Engineer: The target is Arabidopsis thaliana glycosyltransferase family protein 64 C3: DPDPCDATNQREFQKLRSDQITVLINGYSEYRIPLLQTIVASYSSSSIVSSILVLWGNPSTPDQLLDQLYQNLTQYSPGSASISLIQQSSSSLNARFLPRSSVDTRAVLICDDDVEIDQRSLEFAFSVWKSNPDRLVGTFVRSHGFDLQGKEWIYTVHPDKYSIVLTKFMMMKQDYLFEYSCKGGVEMEEMRMIVDQMRNCEDILMNFVAADRLRAGPIMVGAERVRDWGDARNEEVEERVRDVGLSSRRVEHRKRRGNCIREFHRVMGKMPLMYSYGKVVNSVGEQGLCRKAGKLVFCDRD

The starting nanobody, numbered sequentially, is: QVQLQESGGGLVQPGGSLRLSCAASGFTFSDYWMSWVRQAPGEGREWVSEISGSGGYTYYADSVKGRFTIARDNVKNTLYLLMDSLKSDDTAVYYCARELYYDSSGEGYFDYWGQGTQVTVSS

The predicted pose of the binder on its target:
């Protein structure tokens, strides 16, 4: 196996494809394979997707099941995108960000196996990214904050700003794979170890990497249709697979991710996350509502 | 092959203490976060506590914070729940569960569960 961090394997940006993206999708649970197959089929039909790498993070999955999964992924995905199934040697979440020589596009899309956005919104996100290639671009955002009473950094949601893009849909420059996995010396090694200890927060750490490098926040894009099967609040009828104590667990999840932010801040000695404001949407005419002749219409569209 | 077996439940008076154990086998125990989840009669399941693979991070539901302590012994592949100051509303079947992963929306998944051990707090 070649060292993914070997400098001789780093691709020259100018030789990478600019017209397409590579999709990197994590998979782990055999239970989620039908969803994974649906998402791969959907994205593979887009002309902007060059290839899809399914990163299988459960090292205990039998080879026969993986062979069947690969055949299903290729059989039920009719587009021109090439599809690869990569069995990872560990369940580490850091592995989703390893540089890979098979990635030949300037942009990568990091996504989960239970969230999909529609084709037009995928293409719009790519257009926004092409205009802002050093920024993280995504559809799901959160914020850091400082709790003055507790005197500590927290993970939260603000109504009017954000600083963190989630791996549910995160488009970025391929170079960030190298920055995350291969650079930053002992500080990044310690922060990657924190991700492993928490089994969480690789998305937050990527946001730290990008913000520190760029000195700017990420970009939120709107999507026309979102399918999020992993969020129990989205009309799931049965919760037998999910813990019924969801509200107390959601609070502890935010504390767990807040602990990641505090640990990353401690290791780096600074807070590189920066706020961004506003959402980029695929519409020129959505400037609010005006009342005209007793009817609510968009102000610029009459 | 993954097996989780709880023990240590029983009948105890209010204010009493119990120590639950969960023996784990069939996987690399130290790689996984583990949880205790309880279910009272006629109720849904309630998450109680979780602990990181190394044991360095612990989290508790508000209903048990300060009274319960989660711990693990990665040499013996055993998860523990030390329950102090027990109340009648702690009466439940207690399950240990292995965390599959934690998504960014705060939804967690448990892929393997034990068969449970009964805790009854009554005078």
């Amino acid at each position: 196996d070649p060292d993914p961090c070997d400098a001789t394997n780093q691709r020259e940006f100018q030789k990478l494809r600019s017209d397409q993206i590579t999709v990197l999708i994590n998979g782990y649970s055999e239970y989620r394979i039908p969803l994974l197959q649906t998402i791969v089929a959907s994205y593979s039909s887009s002309s902007i997707v060059s290839s899809i790498l399914v990163l299988w993070g459960n090292p205990s999955t039998p080879d026969q099941l993986l062979d069947q999964l690969y055949q299903n992924l290729t059989q039920y995905s009719p587009g021109s995108a090439s599809i690869s199934l990569i069995q990872q040697s560990s369940s580490s979440l850091n592995a989703r960000f390893l540089p890979r020589s098979s990635v030949d596009t300037r942009a990568v899309l990091i996504c989960d196996d239970d969230v999909e956005i529609d084709q037009r919104s995928l293409e719009f996100a790519f257009s926004v990214w092409k205009s802002n290639p050093d920024r993280l671009v995504g559809t799901f955002v959160r914020s850091h904050g400082f709790d003055l009473q507790g005197k500590e950094w927290i993970y939260t949601v603000h109504p009017d700003k954000y600083s963190i893009v989630l791996t549910k849909f995160m488009m970025m420059k391929q170079d960030y794979l190298f920055e995350y996995s291969c650079k930053g010396g002992v500080e990044m090694e310690e922060m990657r170890m924190i991700v492993d200890q928490m089994r969480n927060c690789e998305d937050i750490l990527m946001n730290f990497v990008a913000a520190d490098r760029l000195r700017a926040g990420p970009i939120m894009v709107g999507a026309e249709r979102v399918r999020d099967w992993g969020d129990a609040r989205n009309e799931e009828v049965e919760e037998r697979v999910r813990d019924v104590g969801l509200s107390s667990r959601r609070v502890e999840h935010r504390k767990r991710r807040g602990n990641c932010i505090r640990e990353f801040h401690r290791v780096m000695g600074k807070m590189p996350l920066m706020y961004s404001y506003g959402k980029v949407v695929n519409s020129v005419g959505e400037q609010g509502l005006c009342r005209k002749a007793g009817k609510l219409v968009f102000c610029d569209r009459d | 092959q993954v097996q989780l077996q709880e023990s240590g439940g029983g009948l105890v008076q209010p204010g009493g203490s119990l120590r639950l154990s969960c023996a784990a086998s069939g996987f690399t125990f130290s790689d996984y976060w583990m949880s205790w989840v309880r279910q009272a009669p006629g109720e849904g399941r309630e998450w109680v506590s979780e602990i990181s693979g190394s044991g360095g991070y612990t989290y508790y539901a508000d209903s048990v914070k300060g009274r319960f302590t989660i711990a693990r012994d990665n040499v013996k592949n055993t998860l523990y729940l030390l329950m102090d100051s027990l109340k009648s509303d702690d009466t439940a079947v207690y399950y240990c569960a292995r965390e599959l992963y934690y998504d960014s929306s705060g939804e967690g998944y448990f892929d393997y569960w034990g068969q449970g051990t009964q805790v009854t707090v009554s005078s």

What is the site like?

Analyst: Largely helical and rich in arginine. Binder E50 and E99 pair with target R249 and R256, CDR1 lies against target Q197 to R199, and CDR3 reaches target Y28, R32 and D114. Every structure and binding effect here is computed, not measured.

Engineer: Is W to L at position 33 an upgrade?

Analyst: More of a predicted sidegrade. In CDR1, tryptophan hydrogen-bonds to the backbone of target Q197 and M198 and rests against M198, R199 and R256. Leucine keeps only R199, though new contacts elsewhere may compensate. The start remains the parent, our best so far.

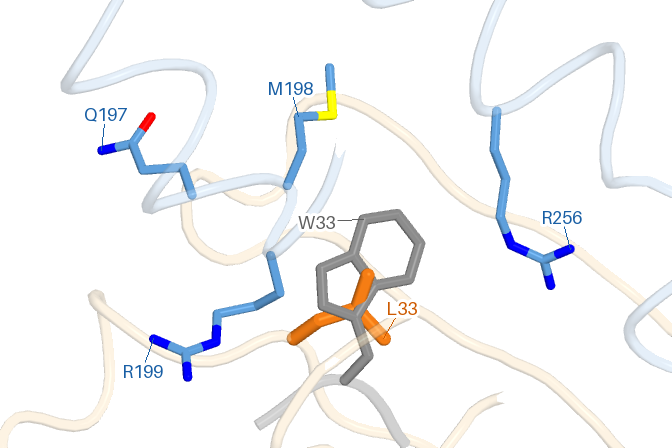
W to L at 33, with the old side chain gray, the new orange, and target Q197, M198, R199 and R256 blue. Each close-up shows one of several predicted models, with close polar atoms joined by dashes; only those that persist from model to model count as bonds in the text.

Engineer: How would you categorise E to D at position 50?

Analyst: Affinity-enhancing, as modelled, so this mutant becomes the parent. The shorter CDR2 acid keeps both salt bridges to target R249 and R256, despite approaching the like-charged E252. Binder W47 gains a backbone hydrogen bond to target S248, suggesting a closer fit.

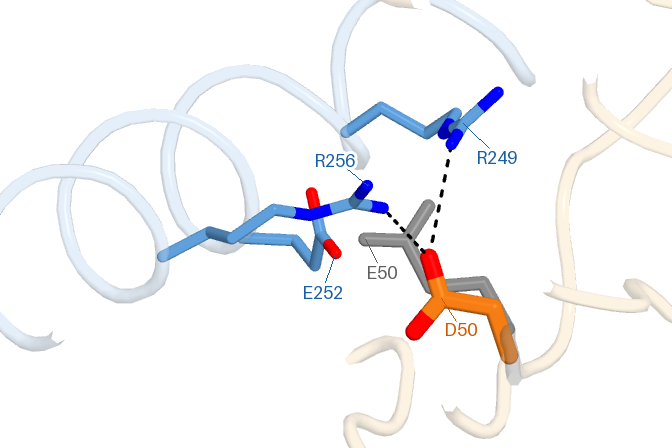
E to D at 50, with target R249, E252 and R256.

Engineer: Does G to P at position 108 leave affinity intact?

Analyst: No, predicted affinity probably drops, so glycine stays. Proline presses against target R249, which glycine only grazes, but the binder shifts and its F110 loses that arginine. CDR3 may need flexibility here.

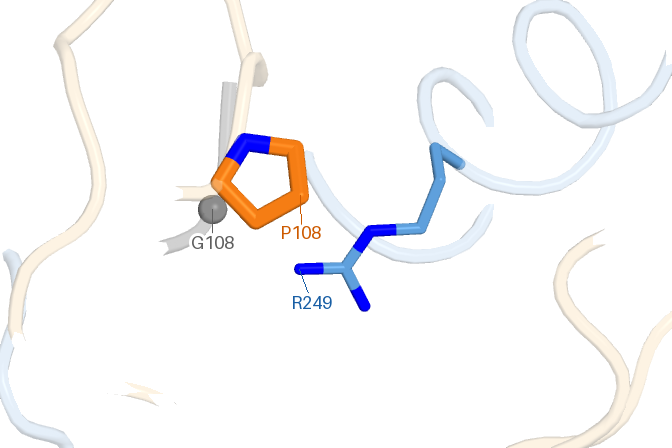
G to P at 108, with target R249.

Engineer: Up, down or flat for Y to P at position 32?

Analyst: Flat, by prediction, and the parent stands. This CDR1 residue nearly lets go of target R199. The binder repositions, bringing its framework R45 against target V241 and R242, perhaps offsetting the loss.

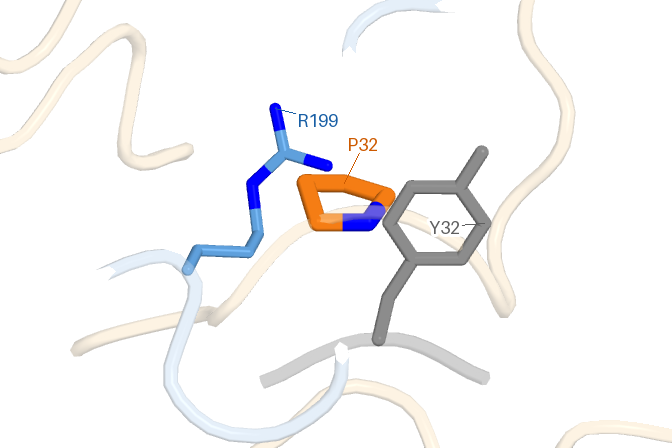
Y to P at 32, with target R199.

Engineer: Does E to W at position 107 weaken or strengthen association?

Analyst: Neither, as computed, so it is not kept. The CDR3 glutamate has no consistent partner, whereas tryptophan hydrogen-bonds to target D231 and touches L246. The contacts don't explain the lack of gain.

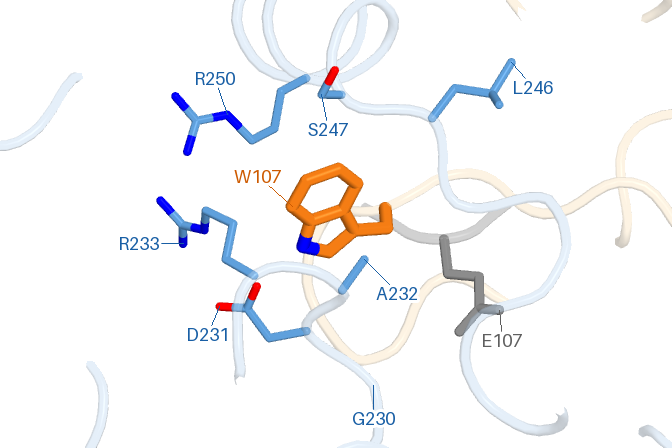
E to W at 107, with target D231, R233 and L246.

Engineer: Would W to T at position 33, with S to E at 35, be a step backward or forward?

Analyst: Backward: predicted binding worsens, and both are dropped. In CDR1, glutamate turns a glancing contact with target R249 into a salt bridge, but threonine loses Q197, M198 and R256, and the binder shifts. Leucine is tolerated at 33, so losing tryptophan may not be the whole cause.

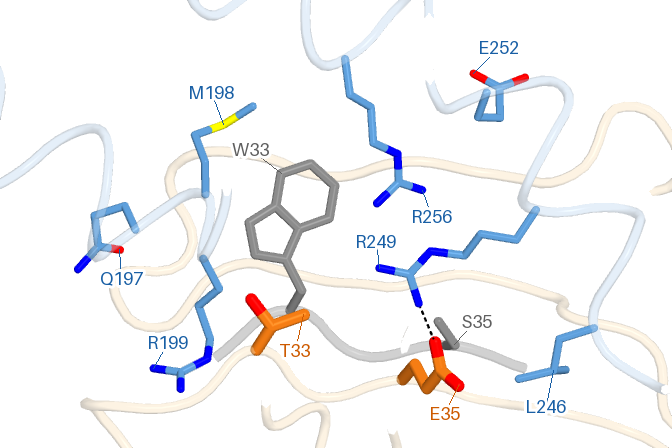
W to T at 33 and S to E at 35, with target M198, R199 and R249.

Engineer: Is D to S at position 103, with S to G at 104, an upgrade?

Analyst: Yes, a slight predicted upgrade, giving a new parent. Position 103 trades a salt bridge with target R32 for a hydrogen bond to D112, and no longer puts an acid beside D114. Position 104 gives up target D112 for a backbone hydrogen bond to R257. Reduced repulsion may help, though the two CDR3 substitutions can't be separated.

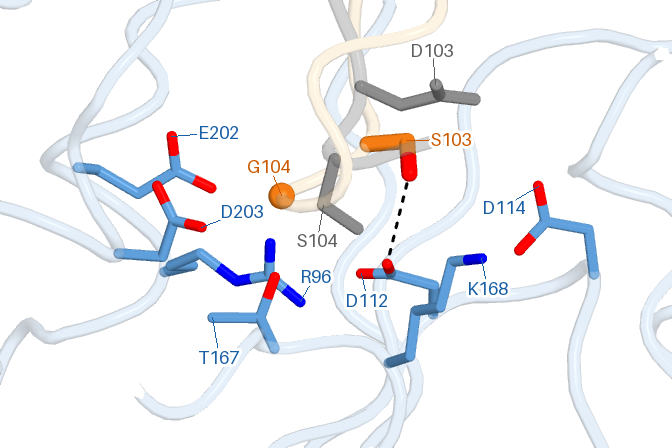
D to S at 103 and S to G at 104, with target D112 and D114.

Engineer: Categorise Y to H at position 102, S to D at 103 and G to S at 104.

Analyst: Affinity-neutral in the model, so the parent stays. Histidine exchanges tyrosine's contacts with target Y28 and R32 for R199, H253 and R256. Aspartate again meets both target R32 and the like-charged D114, while the backbone hydrogen bond at 104 moves from target R257 to H253.

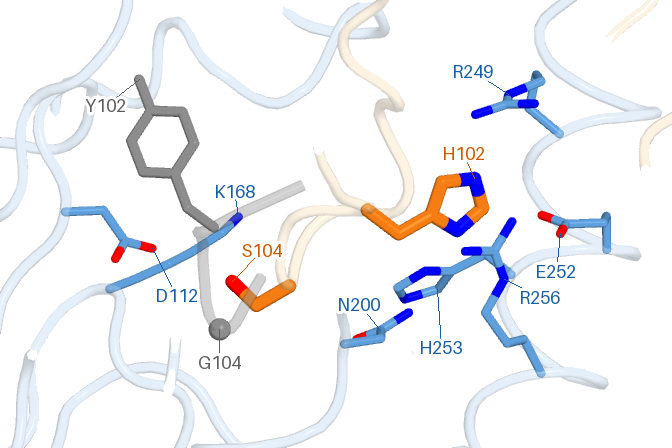
Y to H at 102 and G to S at 104, the old binder overlaid on the new pose, with target H253 and R256.

Engineer: Take Y to W at position 101, S to G at 103, S to D at 105, G to K at 106 and Y to H at 112. Is affinity intact?

Analyst: Predicted affinity actually increases, and all five carry forward. Where serine makes only faint contacts, binder D105 forms a salt bridge with target R142 and hydrogen bonds to Y155 and H253. Binder K106 adds salt bridges to target D112 and D114, despite nearby R32. Position 101 still lies against target L93 and R199, 103 loses its hydrogen bond, and 112 has no stable contact either way. Charge matching in CDR3 plausibly helps, but no substitution is isolated.

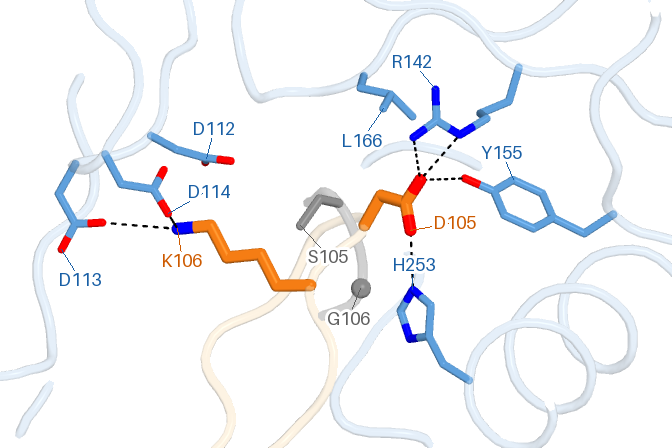
S to D at 105 and G to K at 106, with target D112, D114, R142 and Y155.

Engineer: Up, down or flat for Y to W at position 109?

Analyst: Up, by prediction, making this the parent. Tyrosine only brushes target S29 and V241, while tryptophan settles against Y28. The larger ring probably gives CDR3 a better reach to that aromatic surface.

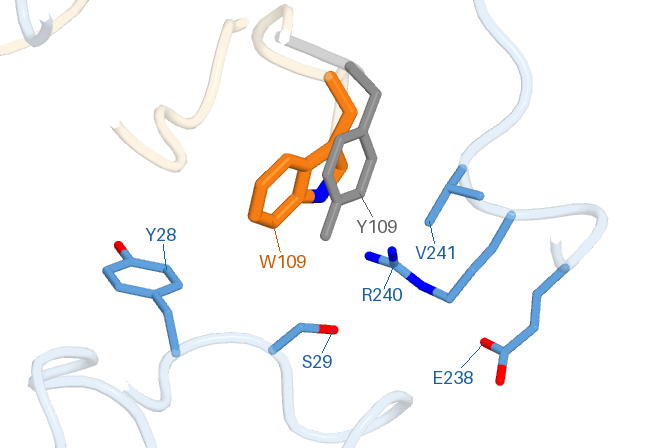
Y to W at 109, with target Y28, S29 and V241.

Engineer: Does W to F at position 101, with Y to E at 102, weaken or strengthen association?

Analyst: Neither, as modelled, and the parent is unchanged. Phenylalanine loses target S91 and L93 but reaches R256. Glutamate replaces tyrosine's packing against target R32 with a salt bridge, yet sits near acidic D113. Gains and losses may cancel.

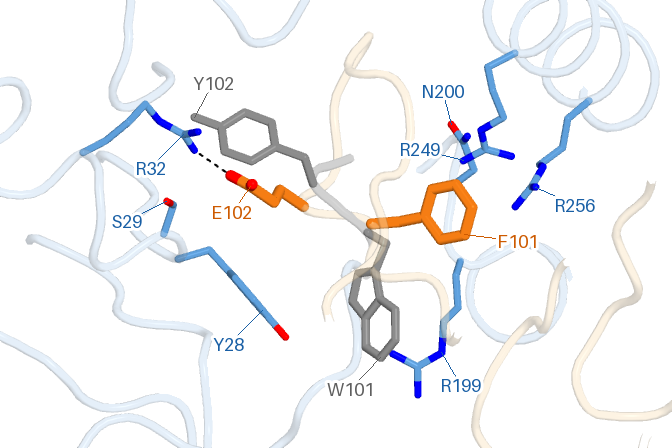
W to F at 101 and Y to E at 102, with target R32, R199 and R256.

Engineer: Would Y to F at position 59, W to L at 101 and W to Y at 109 be a step backward or forward?

Analyst: More like standing still for predicted binding, so none is kept. In CDR2, phenylalanine loses the hydrogen bond to target N259 but adds contact with M198. Leucine swaps target S91 and L93 for R256, and tyrosine loses Y28. A new hydrogen bond from binder Y57 to target E263 may partly compensate.

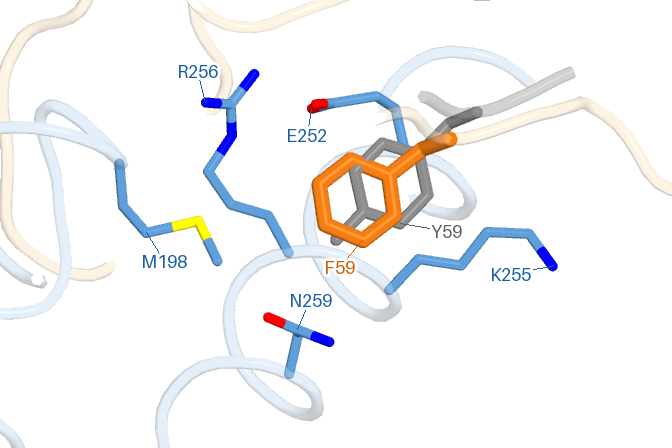
Y to F at 59, with target M198, K255, R256 and N259.

Engineer: Is D to E at position 31, with G to I at 103 and E to Y at 107, an upgrade?

Analyst: No, a predicted downgrade, so the parent holds. Position 31 in CDR1 keeps its backbone hydrogen bond to target R199. Isoleucine lodges against target N26, Y28 and L93, whereas glycine hardly touches anything, and 107 moves from target H253 to R233 and R250. The binder shifts and its W101 loses target L93, so crowding is one possible cause.

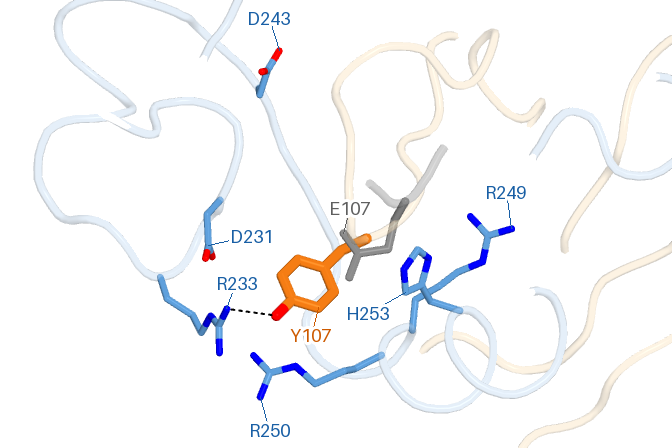
E to Y at 107, with target R233, R250 and H253.

Engineer: Categorise W to F at position 101 alone.

Analyst: Slightly affinity-reducing, as computed, so tryptophan stays. Phenylalanine keeps target R199 and gains Y28, but loses L93 and the hydrogen bond to the S91 backbone. Tryptophan's size and ring NH seem modestly useful, since phenylalanine and leucine are tolerated alongside other substitutions.

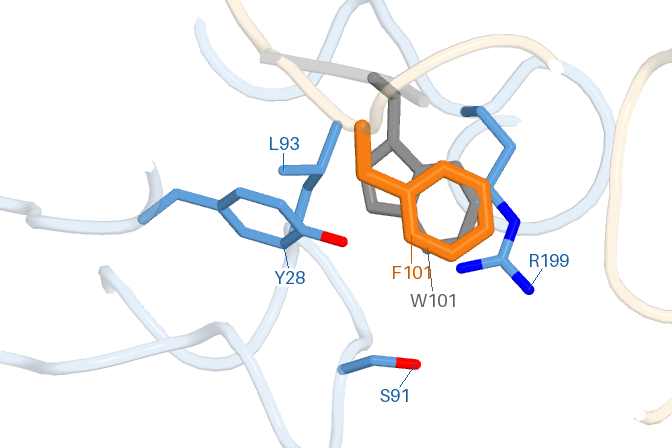
W to F at 101, with target Y28, S91, L93 and R199.

Engineer: Which design is best overall?

Analyst: The current parent, predicted to bind far better than the start, with a confidently modelled interface: QVQLQESGGGLVQPGGSLRLSCAASGFTFSDYWMSWVRQAPGEGREWVSDISGSGGYTYYADSVKGRFTIARDNVKNTLYLLMDSLKSDDTAVYYCARELWYGGDKEGWFDHWGQGTQVTVSS

It carries D50, W101, G103, G104, D105, K106, W109 and H112.

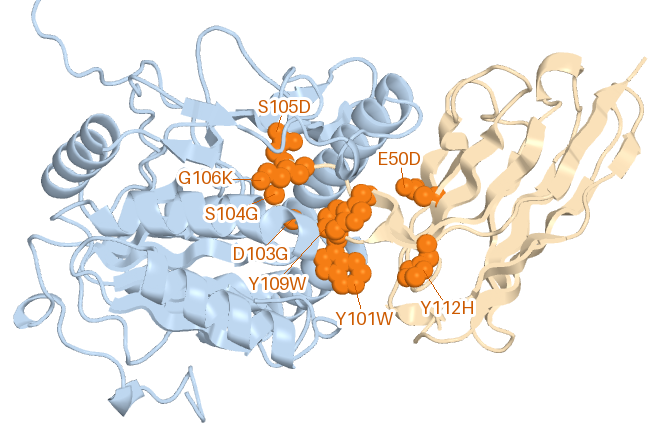
The final complex, with the target pale blue, the binder pale orange, and side chains differing from the start as orange spheres.

Engineer: What does this target want from a binder?

Analyst: The predictions favor matched charges: acids at 50 and 99 facing target R249 and R256, preferably aspartate at 50. An acid at 105 for target R142 and lysine at 106 for target D112 and D114 also fit, though their support comes from a combined mutant.

They favor tryptophan at 109 against target Y28 and, more mildly, at 101 against target L93 and R199. Binder W33, W47 and Y59 supply further packing, and glycines suit 103, 104 and 108.

Proline at 108 is probably best avoided, along with the combinations T33 with E35, and E31 with I103 and Y107. Each adds local contacts but displaces the binder and loses others.